Nanobody variants against a ribosomal-protein-S18 alanine acetyltransferase

The target is the ribosomal-protein-S18p-alanine acetyltransferase from an uncultured Candidatus Thioglobus species; the sequence shown may be one domain of it. The binder is a nanobody, and both chains are numbered sequentially as shown. Nothing here was measured at the bench: the structures and the effects on binding are all computed.

Target sequence: MAIKFRKATDDDINALHQLDQLSDSEHHWKLDFFSKNKILLAVIDREIAGFLAYQLSDVVEILRISTHPVFHRQGVASALIEQLKQHTLPIWLEVRAGNGRAYGLYKKLNFKETGIRKKYYSDGEDAKIMLFK

Starting design: QVKLEESGGGLVQAGGSLRLSCAASGSISGINSMGWFRQAPGKEREFVADIRTRSGITYYADSVKGRFTIYRDNYKNTVYLQMNSLKPEDTAVYYCNAREILLQEDYWGQGTQVTVSS

Predicted starting complex, target first:
């Protein structure tokens, strides 16, 4: 199965919101957050398999990655993150300290832990700050 | 270097409102988030709210959701915390925080006292 990439447009906003509702996230994005940010889509067989929301400045900030449950464990998240390396900028993100799966993925992609933000999430969980240079 | 100046604290009766301000100055172009933490006597500093400077995404501690609103002005130098429906347990010193990811720096204000009387 080939993963294809494209930028999201306004026509995708409702589909992205629905996909986000299927994610394991405790905090789902409101519709307007999808329109305010850059969003890269991963497409498999004409289906949106996942998305990566981000912002650009002197760094790339990953804001959210979601993969449709049907496409889990097919390298969708990894492929989306690899596309961001085309900007040739440092990439940073925050991940829940207890999310070992995501942490392991970022380590495999050569992100390094550069800090911790204590009690950052609403349930009191710490966030780990990770940076790819 | 980044300097942060808080203002807007004070004494208020339970149920009242206050607005805190944090003005950032200095080398601010690399700041990725700004927000507020608080520390009550005998307790650890705890997260209250923050805002991502580029995306505008906000985060809130459960204890303040629905009562507090964080926002910044259009020119990115000042962050505000609107605190409504204040409770005695909100009594604390409130610290502005700014984070610069590339330099791995946290910047802190001197704090502003908020006291909520019953």
């Amino acid at each position: 199965m080939a993963i294809k990439f494209r930028k999201a447009t306004d026509d995708d906003i409702n589909a992205l919101h629905q996909l986000d509702q299927l994610s394991d996230s405790e905090h789902h994005w409101k519709l307007d957050f999808f329109s305010k940010n850059k969003i890269l889509l991963a497409v498999i067989d004409r289906e949106i398999a996942g998305f990566l929301a981000y912002q650009l400045s002197d760094v790339v900030e990953i804001l959210r990655i979601s993969t449709h449950p049907v496409f889990h464990r097919q390298g969708v998240a990894s492929a989306l993150i690899e596309q961001l390396k085309q900007h040739t900028l440092p990439i940073w993100l925050e991940v829940r300290a207890g999310n070992g799966r995501a942490y392991g993925l970022y380590k495999k992609l050569n992100f390094k832990e550069t800090g911790i933000r204590k009690k950052y999430y609403s349930d009191g969980e710490d966030a780990k700050i990770m940076l790819f240079k | 270097q980044v300097k942060l100046e808080e203002s807007g604290g004070g004494l208020v009766q339970a149920g009242g409102s206050l607005r805190l301000s944090c003005a950032a100055s200095g080398s601010i172009s690399g700041i990725n988030s700004m927000g507020w933490f608080r520390q009550a006597p005998g307790k650890e500093r705890e997260f209250v709210a923050d805002i991502r400077t580029r995306s505008g995404i906000t985060y809130y501690a459960d204890s303040v959701k629905g009562r507090f609103t964080i926002y910044r002005d259009n020119y990115k130098n000042t962050v505000y915390l609107q605190m409504n429906s204040l409770k005695p347990e909100d009594t604390a010193v409130y610290y502005c925080n700014a984070r610069e990811i590339l330099l791995q720096e946290d910047y802190w204000g001197q704090g502003t006292q908020v006291t909520v009387s019953s």

In its modelled pose, the starting nanobody lies across strands and loops of the target, using all three CDRs and some framework. In CDR2, Asp50 forms a salt bridge with the target's Arg117, Arg52 bridges the target's Glu61 and Glu94, Arg54 rests on Ser57, and Ser55 and Ile57 lie against Leu63. In CDR3, Ile101 and Leu102 cover nonpolar ground around Trp92, Ile129, Val59 and Pro90, while Arg99 sits close to Arg117, a residue of the same charge. CDR1 adds Asn32, against Trp92. From the framework, Glu44 pairs with Lys119 and Phe47 contacts Tyr120.

In this model, R52K appears to leave the binder worse at binding the target. Arg52, in CDR2, made salt bridges to the target's Glu61 and Glu94 and a hydrogen bond to Tyr120. Lys52 keeps the positive charge, but the models gave it no dependable placement. A likely reason is that Arg's larger charged group can serve several partners at once, where Lys has a single amine. Arg52 stayed.

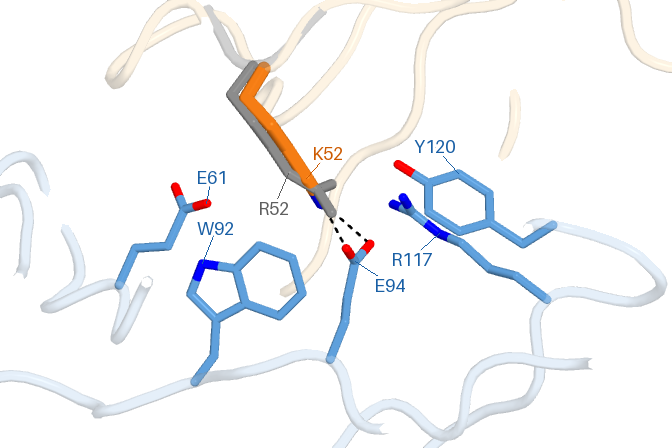
Close-up of R52K, with the old side chain in gray, the new one in orange and target residues, including Glu61, Glu94 and Tyr120, in blue. In every panel, a dashed line is a polar contact in that particular model; the text goes by what most predictions agree on, which may be fewer bonds.

It would seem that R54L leaves affinity for the target lower. Arg54, also in CDR2, lay against the target's Ser57 in the starting design. No reliable pose emerged for Leu54, so its new contacts are unknown. Leu gives up both charge and polarity, which probably suits a spot beside a polar Ser poorly. The starting design remained the best design so far.

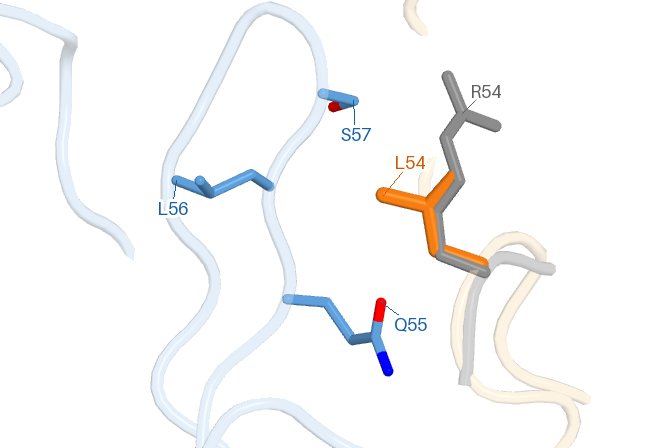
Close-up of R54L beside the target's Gln55, Leu56 and Ser57.

All told, the variant combining D50N and R52D is predicted to bind the target more weakly. Both residues are in CDR2. Asp50 had a salt bridge with the target's Arg117 and touched Tyr120; Arg52 had its bridges to Glu61 and Glu94. The pose of the pair could not be trusted. Asn50 is uncharged and Asp52 would bring negative charge towards two Glu residues, so lost or reversed charge pairing may be to blame, though the two effects cannot be separated. Neither replacement was kept.

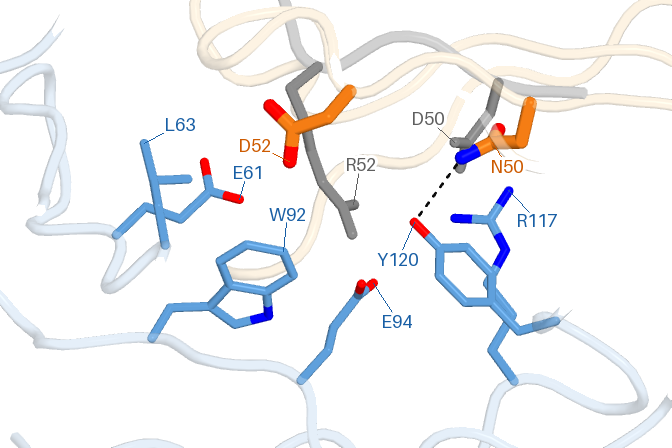
Close-up of D50N and R52D, with the target's Glu61, Glu94, Arg117 and Tyr120 among the residues drawn.

The likely effect of R52Q together with S55R is that binding gets weaker. Arg52 was the partner of the target's Glu61 and Glu94, and its CDR2 neighbour Ser55 lay against Leu63. The models were unsure where either new side chain goes. Gln52 is neutral and cannot form those salt bridges, which may account for part of the loss; the share due to Arg55 is unknown. Both positions kept their starting residues.

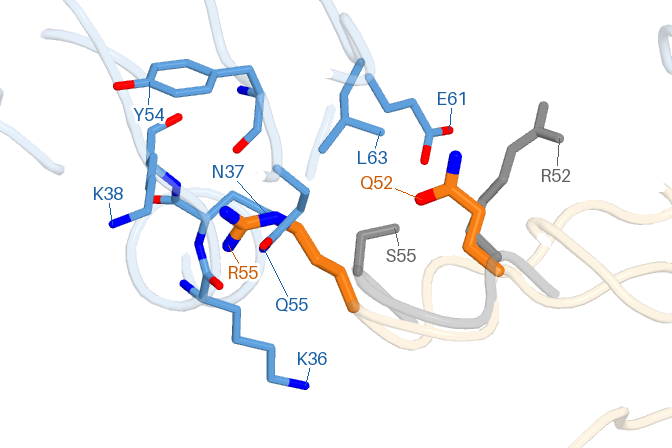
Close-up of R52Q and S55R, the variant laid onto the earlier design's pose, with the target's Gln55, Glu61 and Leu63 among the residues drawn.

In our computational screen, N32S with R52K was predicted to weaken binding. Asn32, in CDR1, had rested on the target's Trp92, while Arg52 held Glu61 and Glu94. Neither replacement settled into a pose worth reading. R52K had already looked unfavorable alone, so it may explain the result, and this variant says little about Ser32 itself. The starting design was still the one to beat.

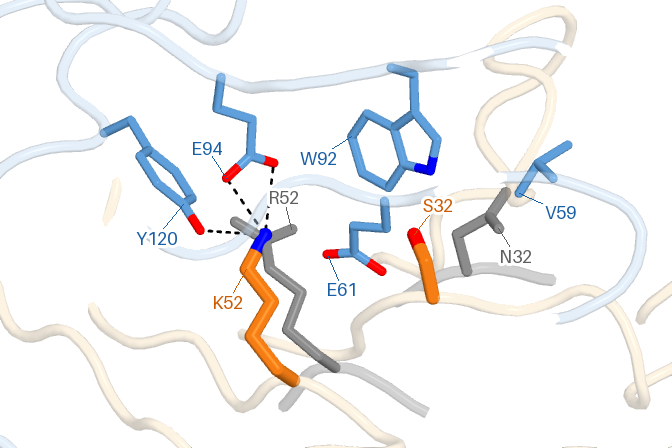
Close-up of N32S and R52K, with the target's Glu61, Trp92 and Glu94 among the residues drawn.

In this model, S55Y plus I57L appears to leave the binder better at binding the target. In CDR2, Ser55 had touched only Leu63 of the target; Tyr55 lies against Gln55 and Glu61 and hydrogen-bonds to Glu61. Ile57 had touched Trp29, Phe33 and Leu63, and Leu57 keeps only Leu63. Tyr's larger surface and its hydroxyl plausibly helped, but the two changes were not tested apart. Elsewhere, Arg52 gained contact with Trp92 while Glu44 lost its bridge to Lys119. Both replacements were carried forward in the new best design so far.

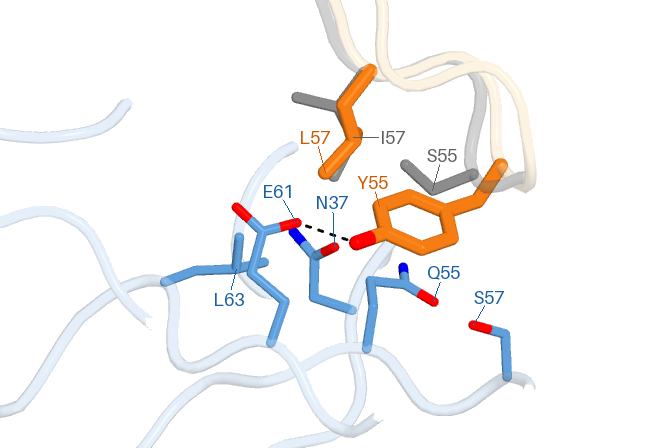
Close-up of S55Y and I57L, the old binder laid onto the new pose, with the target's Gln55, Glu61 and Leu63 among the residues drawn.

It would seem that L57V leaves affinity for the target much lower. Leu57 in CDR2 had been lying against the target's Leu63. Val57 is also nonpolar, but its position could not be modelled with confidence. Being shorter, Val may fill the space by Leu63 less well. Leu57 was retained.

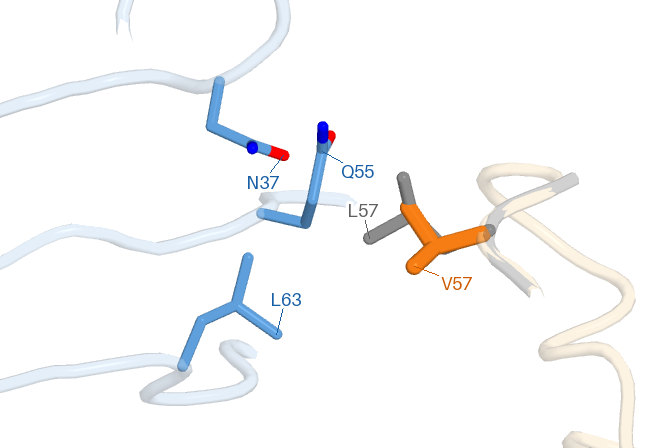
Close-up of L57V, the variant laid onto the earlier design's pose, beside the target's Asn37, Gln55 and Leu63.

All told, the I101W variant is predicted to bind the target far more weakly. Ile101, in CDR3, sat against Trp92 and Leu131 of the target. With Trp101 the models offered no dependable arrangement. Trp is much bulkier than Ile, and there may not be room for it in this nonpolar spot. Ile101 remained in place.

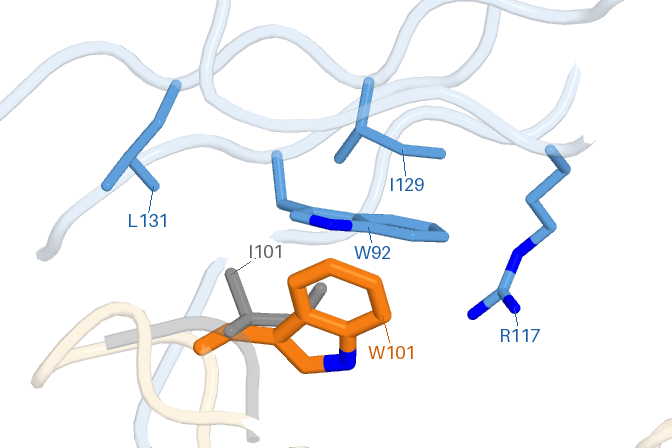
Close-up of I101W, with the target's Trp92, Arg117, Ile129 and Leu131.

The likely effect of D50W with Y55H is that binding gets much weaker. In CDR2, Asp50 paired with the target's Arg117, and Tyr55 contacted Gln55 and Glu61. The modelled pose was too uncertain to show what replaced those contacts. Trp50 has no negative charge to offer Arg117, a plausible source of the loss, but His55 could have contributed too. Asp50 and Tyr55 were both kept.

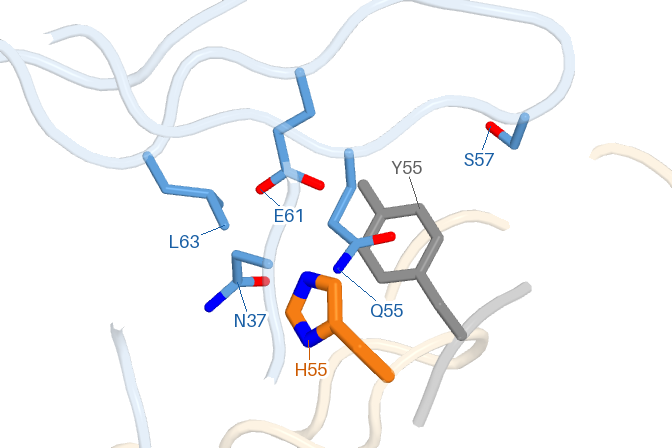
Close-up of the Y55H part of the variant, with the target's Gln55, Glu61 and Leu63 among the residues drawn.

In our computational screen, R99E was predicted to weaken binding severely. Arg99, in CDR3, lay close to the target's Arg117 and also touched Ile129. Glu99 found no settled pose. Opposite charges might have been expected to favor Glu beside Arg117, so charge alone does not explain the result; poorer contact with nonpolar Ile129 is one possibility. Arg99 stayed for the time being.

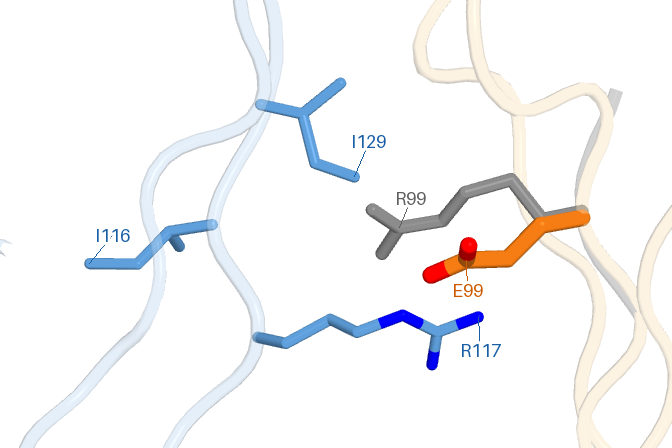
Close-up of R99E, the variant laid onto the earlier design's pose, beside the target's Ile116, Arg117 and Ile129.

In this model, Y55S together with E105K appears to leave the binder much worse at binding the target. Tyr55 in CDR2 had its hydrogen bond to the target's Glu61 and its contact with Gln55; Glu105 in CDR3 had no steady target contact. Neither new residue could be placed reliably. Ser55 lacks the ring that covered Gln55 and Glu61, which fits the loss, although Lys105 may have played a part. The best design so far was unchanged.

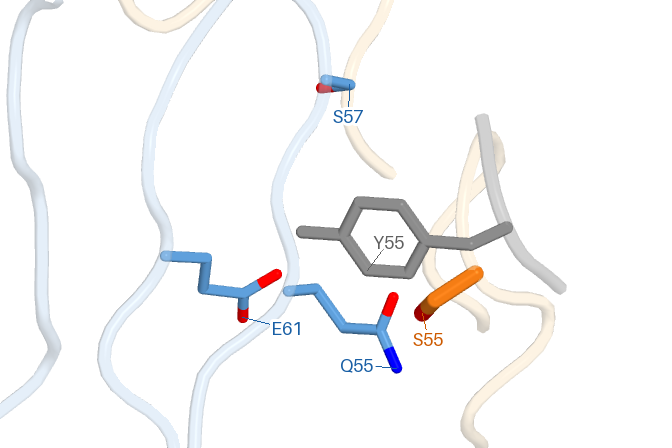
Close-up of the Y55S part of the variant, beside the target's Gln55, Ser57 and Glu61.

It would seem that L102F leaves affinity for the target much lower. Leu102, in CDR3, lay against the target's Val59 and Pro90. Phe102 is nonpolar too, yet the models could not fix its position. Its larger, flat ring may simply not fit where Leu did. Leu102 was kept.

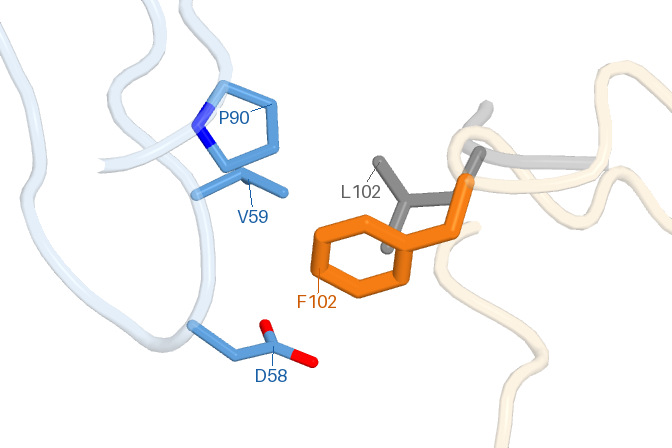
Close-up of L102F beside the target's Asp58, Val59 and Pro90.

All told, the Y55R variant is predicted to bind the target far more weakly. Here CDR2 lost Tyr55, with its contacts to the target's Gln55 and Glu61, and nothing else changed. Arg55 could in principle pair with Glu61, but no trustworthy pose showed it doing so. The lost combination of aromatic ring and hydroxyl may matter more than added charge. Tyr55 stayed.

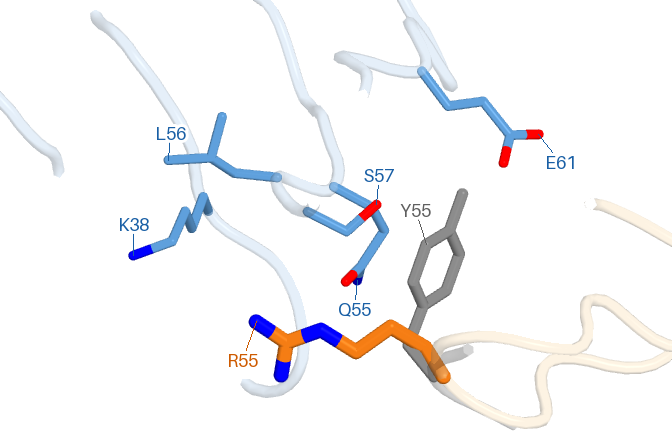
Close-up of Y55R, with the target's Gln55, Ser57 and Glu61 among the residues drawn.

The likely effect of S33V is that binding gets stronger. Ser33, in CDR1, had only a marginal contact with the target's Arg117, whereas Val33 lies against Trp92. A nonpolar side chain probably suits that aromatic surface better than a small polar one. Glu44 also regained its salt bridge with Lys119, though Asp50 now came close to Glu94, a like charge. Val33 joined Tyr55 and Leu57 in the best design so far.

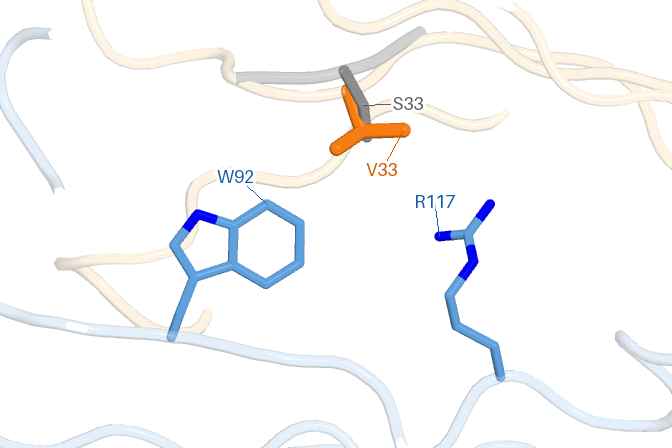
Close-up of S33V beside the target's Trp92 and Arg117.

In our computational screen, L57Y was predicted to weaken binding. Leu57 in CDR2 had covered the target's Leu63; Tyr57 instead touched Asn37 and hydrogen-bonded to Asn37 and Gln55. Those polar contacts may not repay the lost nonpolar one. Other contacts shifted as well, including the loss of Asp50's hydrogen bond to Tyr120. Leu57 was kept.

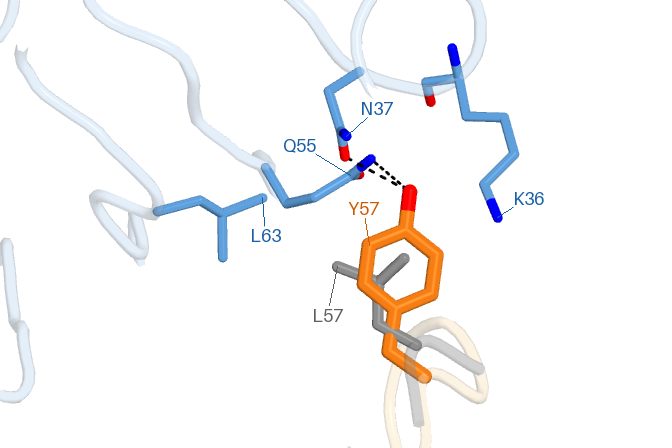
Close-up of L57Y, with the target's Asn37, Gln55 and Leu63 among the residues drawn.

In this model, R99L appears to leave the binder better at binding the target. Arg99 in CDR3 had touched Ile129 while sitting near the target's like-charged Arg117. Leu99 still reaches Ile129 and also lies against Arg117. Removing the repulsion while keeping a nonpolar contact is a plausible reason. Asp50 gained contact with Tyr120 too. Leu99 was carried forward.

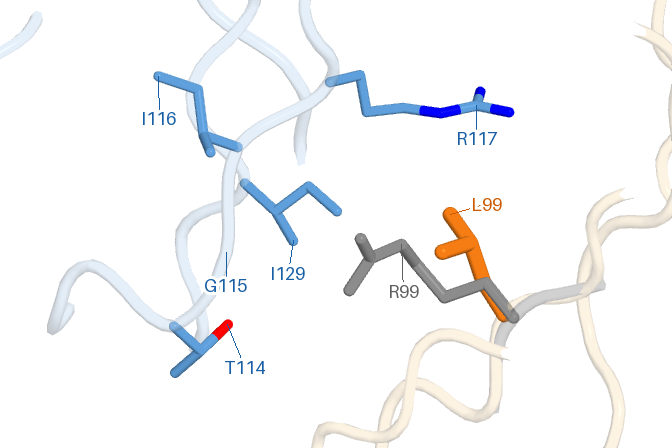
Close-up of R99L, with the target's Thr114, Arg117 and Ile129 among the residues drawn.

It would seem that V33A with L99M leaves affinity for the target lower. Val33 in CDR1 had lain against the target's Trp92, and the smaller Ala33 has no steady contact. In CDR3, Met99 kept Leu99's contacts with Arg117 and Ile129 and added Trp92. The shortened side chain at 33 may therefore be the weak point, but the pair was not separated, and Asp50 also lost its contacts with Tyr120. Val33 and Leu99 were retained.

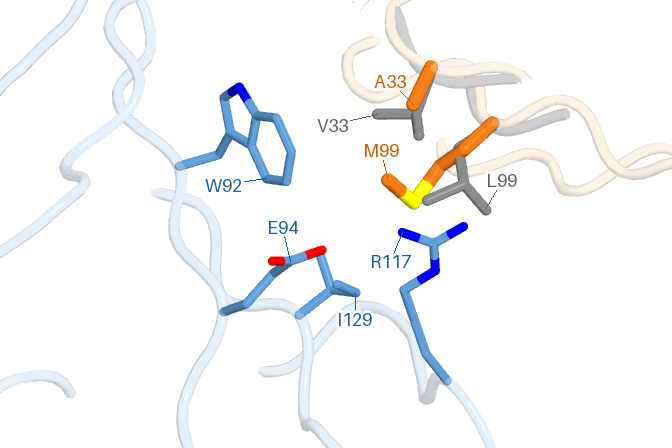
Close-up of V33A and L99M beside the target's Trp92, Glu94, Arg117 and Ile129.

The best design overall therefore carries S33V, S55Y, I57L and R99L, and is predicted to bind far more strongly than the starting design.

Final design: QVKLEESGGGLVQAGGSLRLSCAASGSISGINVMGWFRQAPGKEREFVADIRTRYGLTYYADSVKGRFTIYRDNYKNTVYLQMNSLKPEDTAVYYCNALEILLQEDYWGQGTQVTVSS

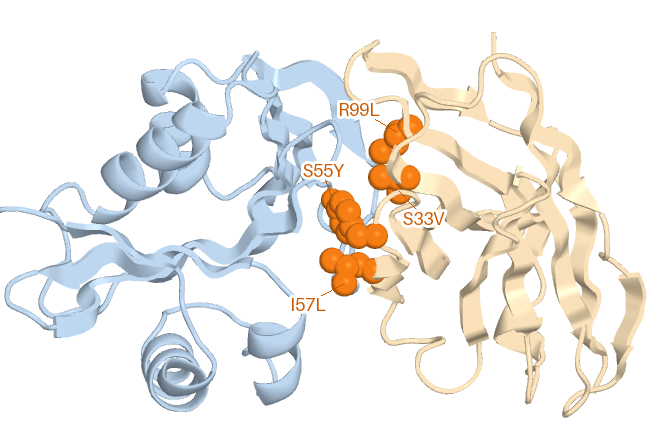
The whole final complex, with the target in pale blue, the binder in pale orange and the side chains that differ from the start as orange spheres.

For this target, the predictions favor a binder that matches charge and nonpolar surface position by position. Arg52 faces the target's Glu61 and Glu94, and even Lys looked worse there. Arg54 is also best kept; in the final model it pairs with Asp58. Asp50 suits Arg117, though it was only ever replaced alongside another residue. Position 55 favors Tyr, which meets Gln55 and Glu61: Arg looked much worse alone, while the evidence against Ser and His comes from paired changes. Position 57 favors Leu against Leu63, with Val and Tyr both predicted to be poorer. Val33 gives Trp92 a nonpolar partner, and Leu99 suits the ground between Arg117 and Ile129, where Glu should be avoided; Met there remains unresolved. Ile101 and Leu102 are best left alone, since a larger aromatic at either was predicted to cost a great deal.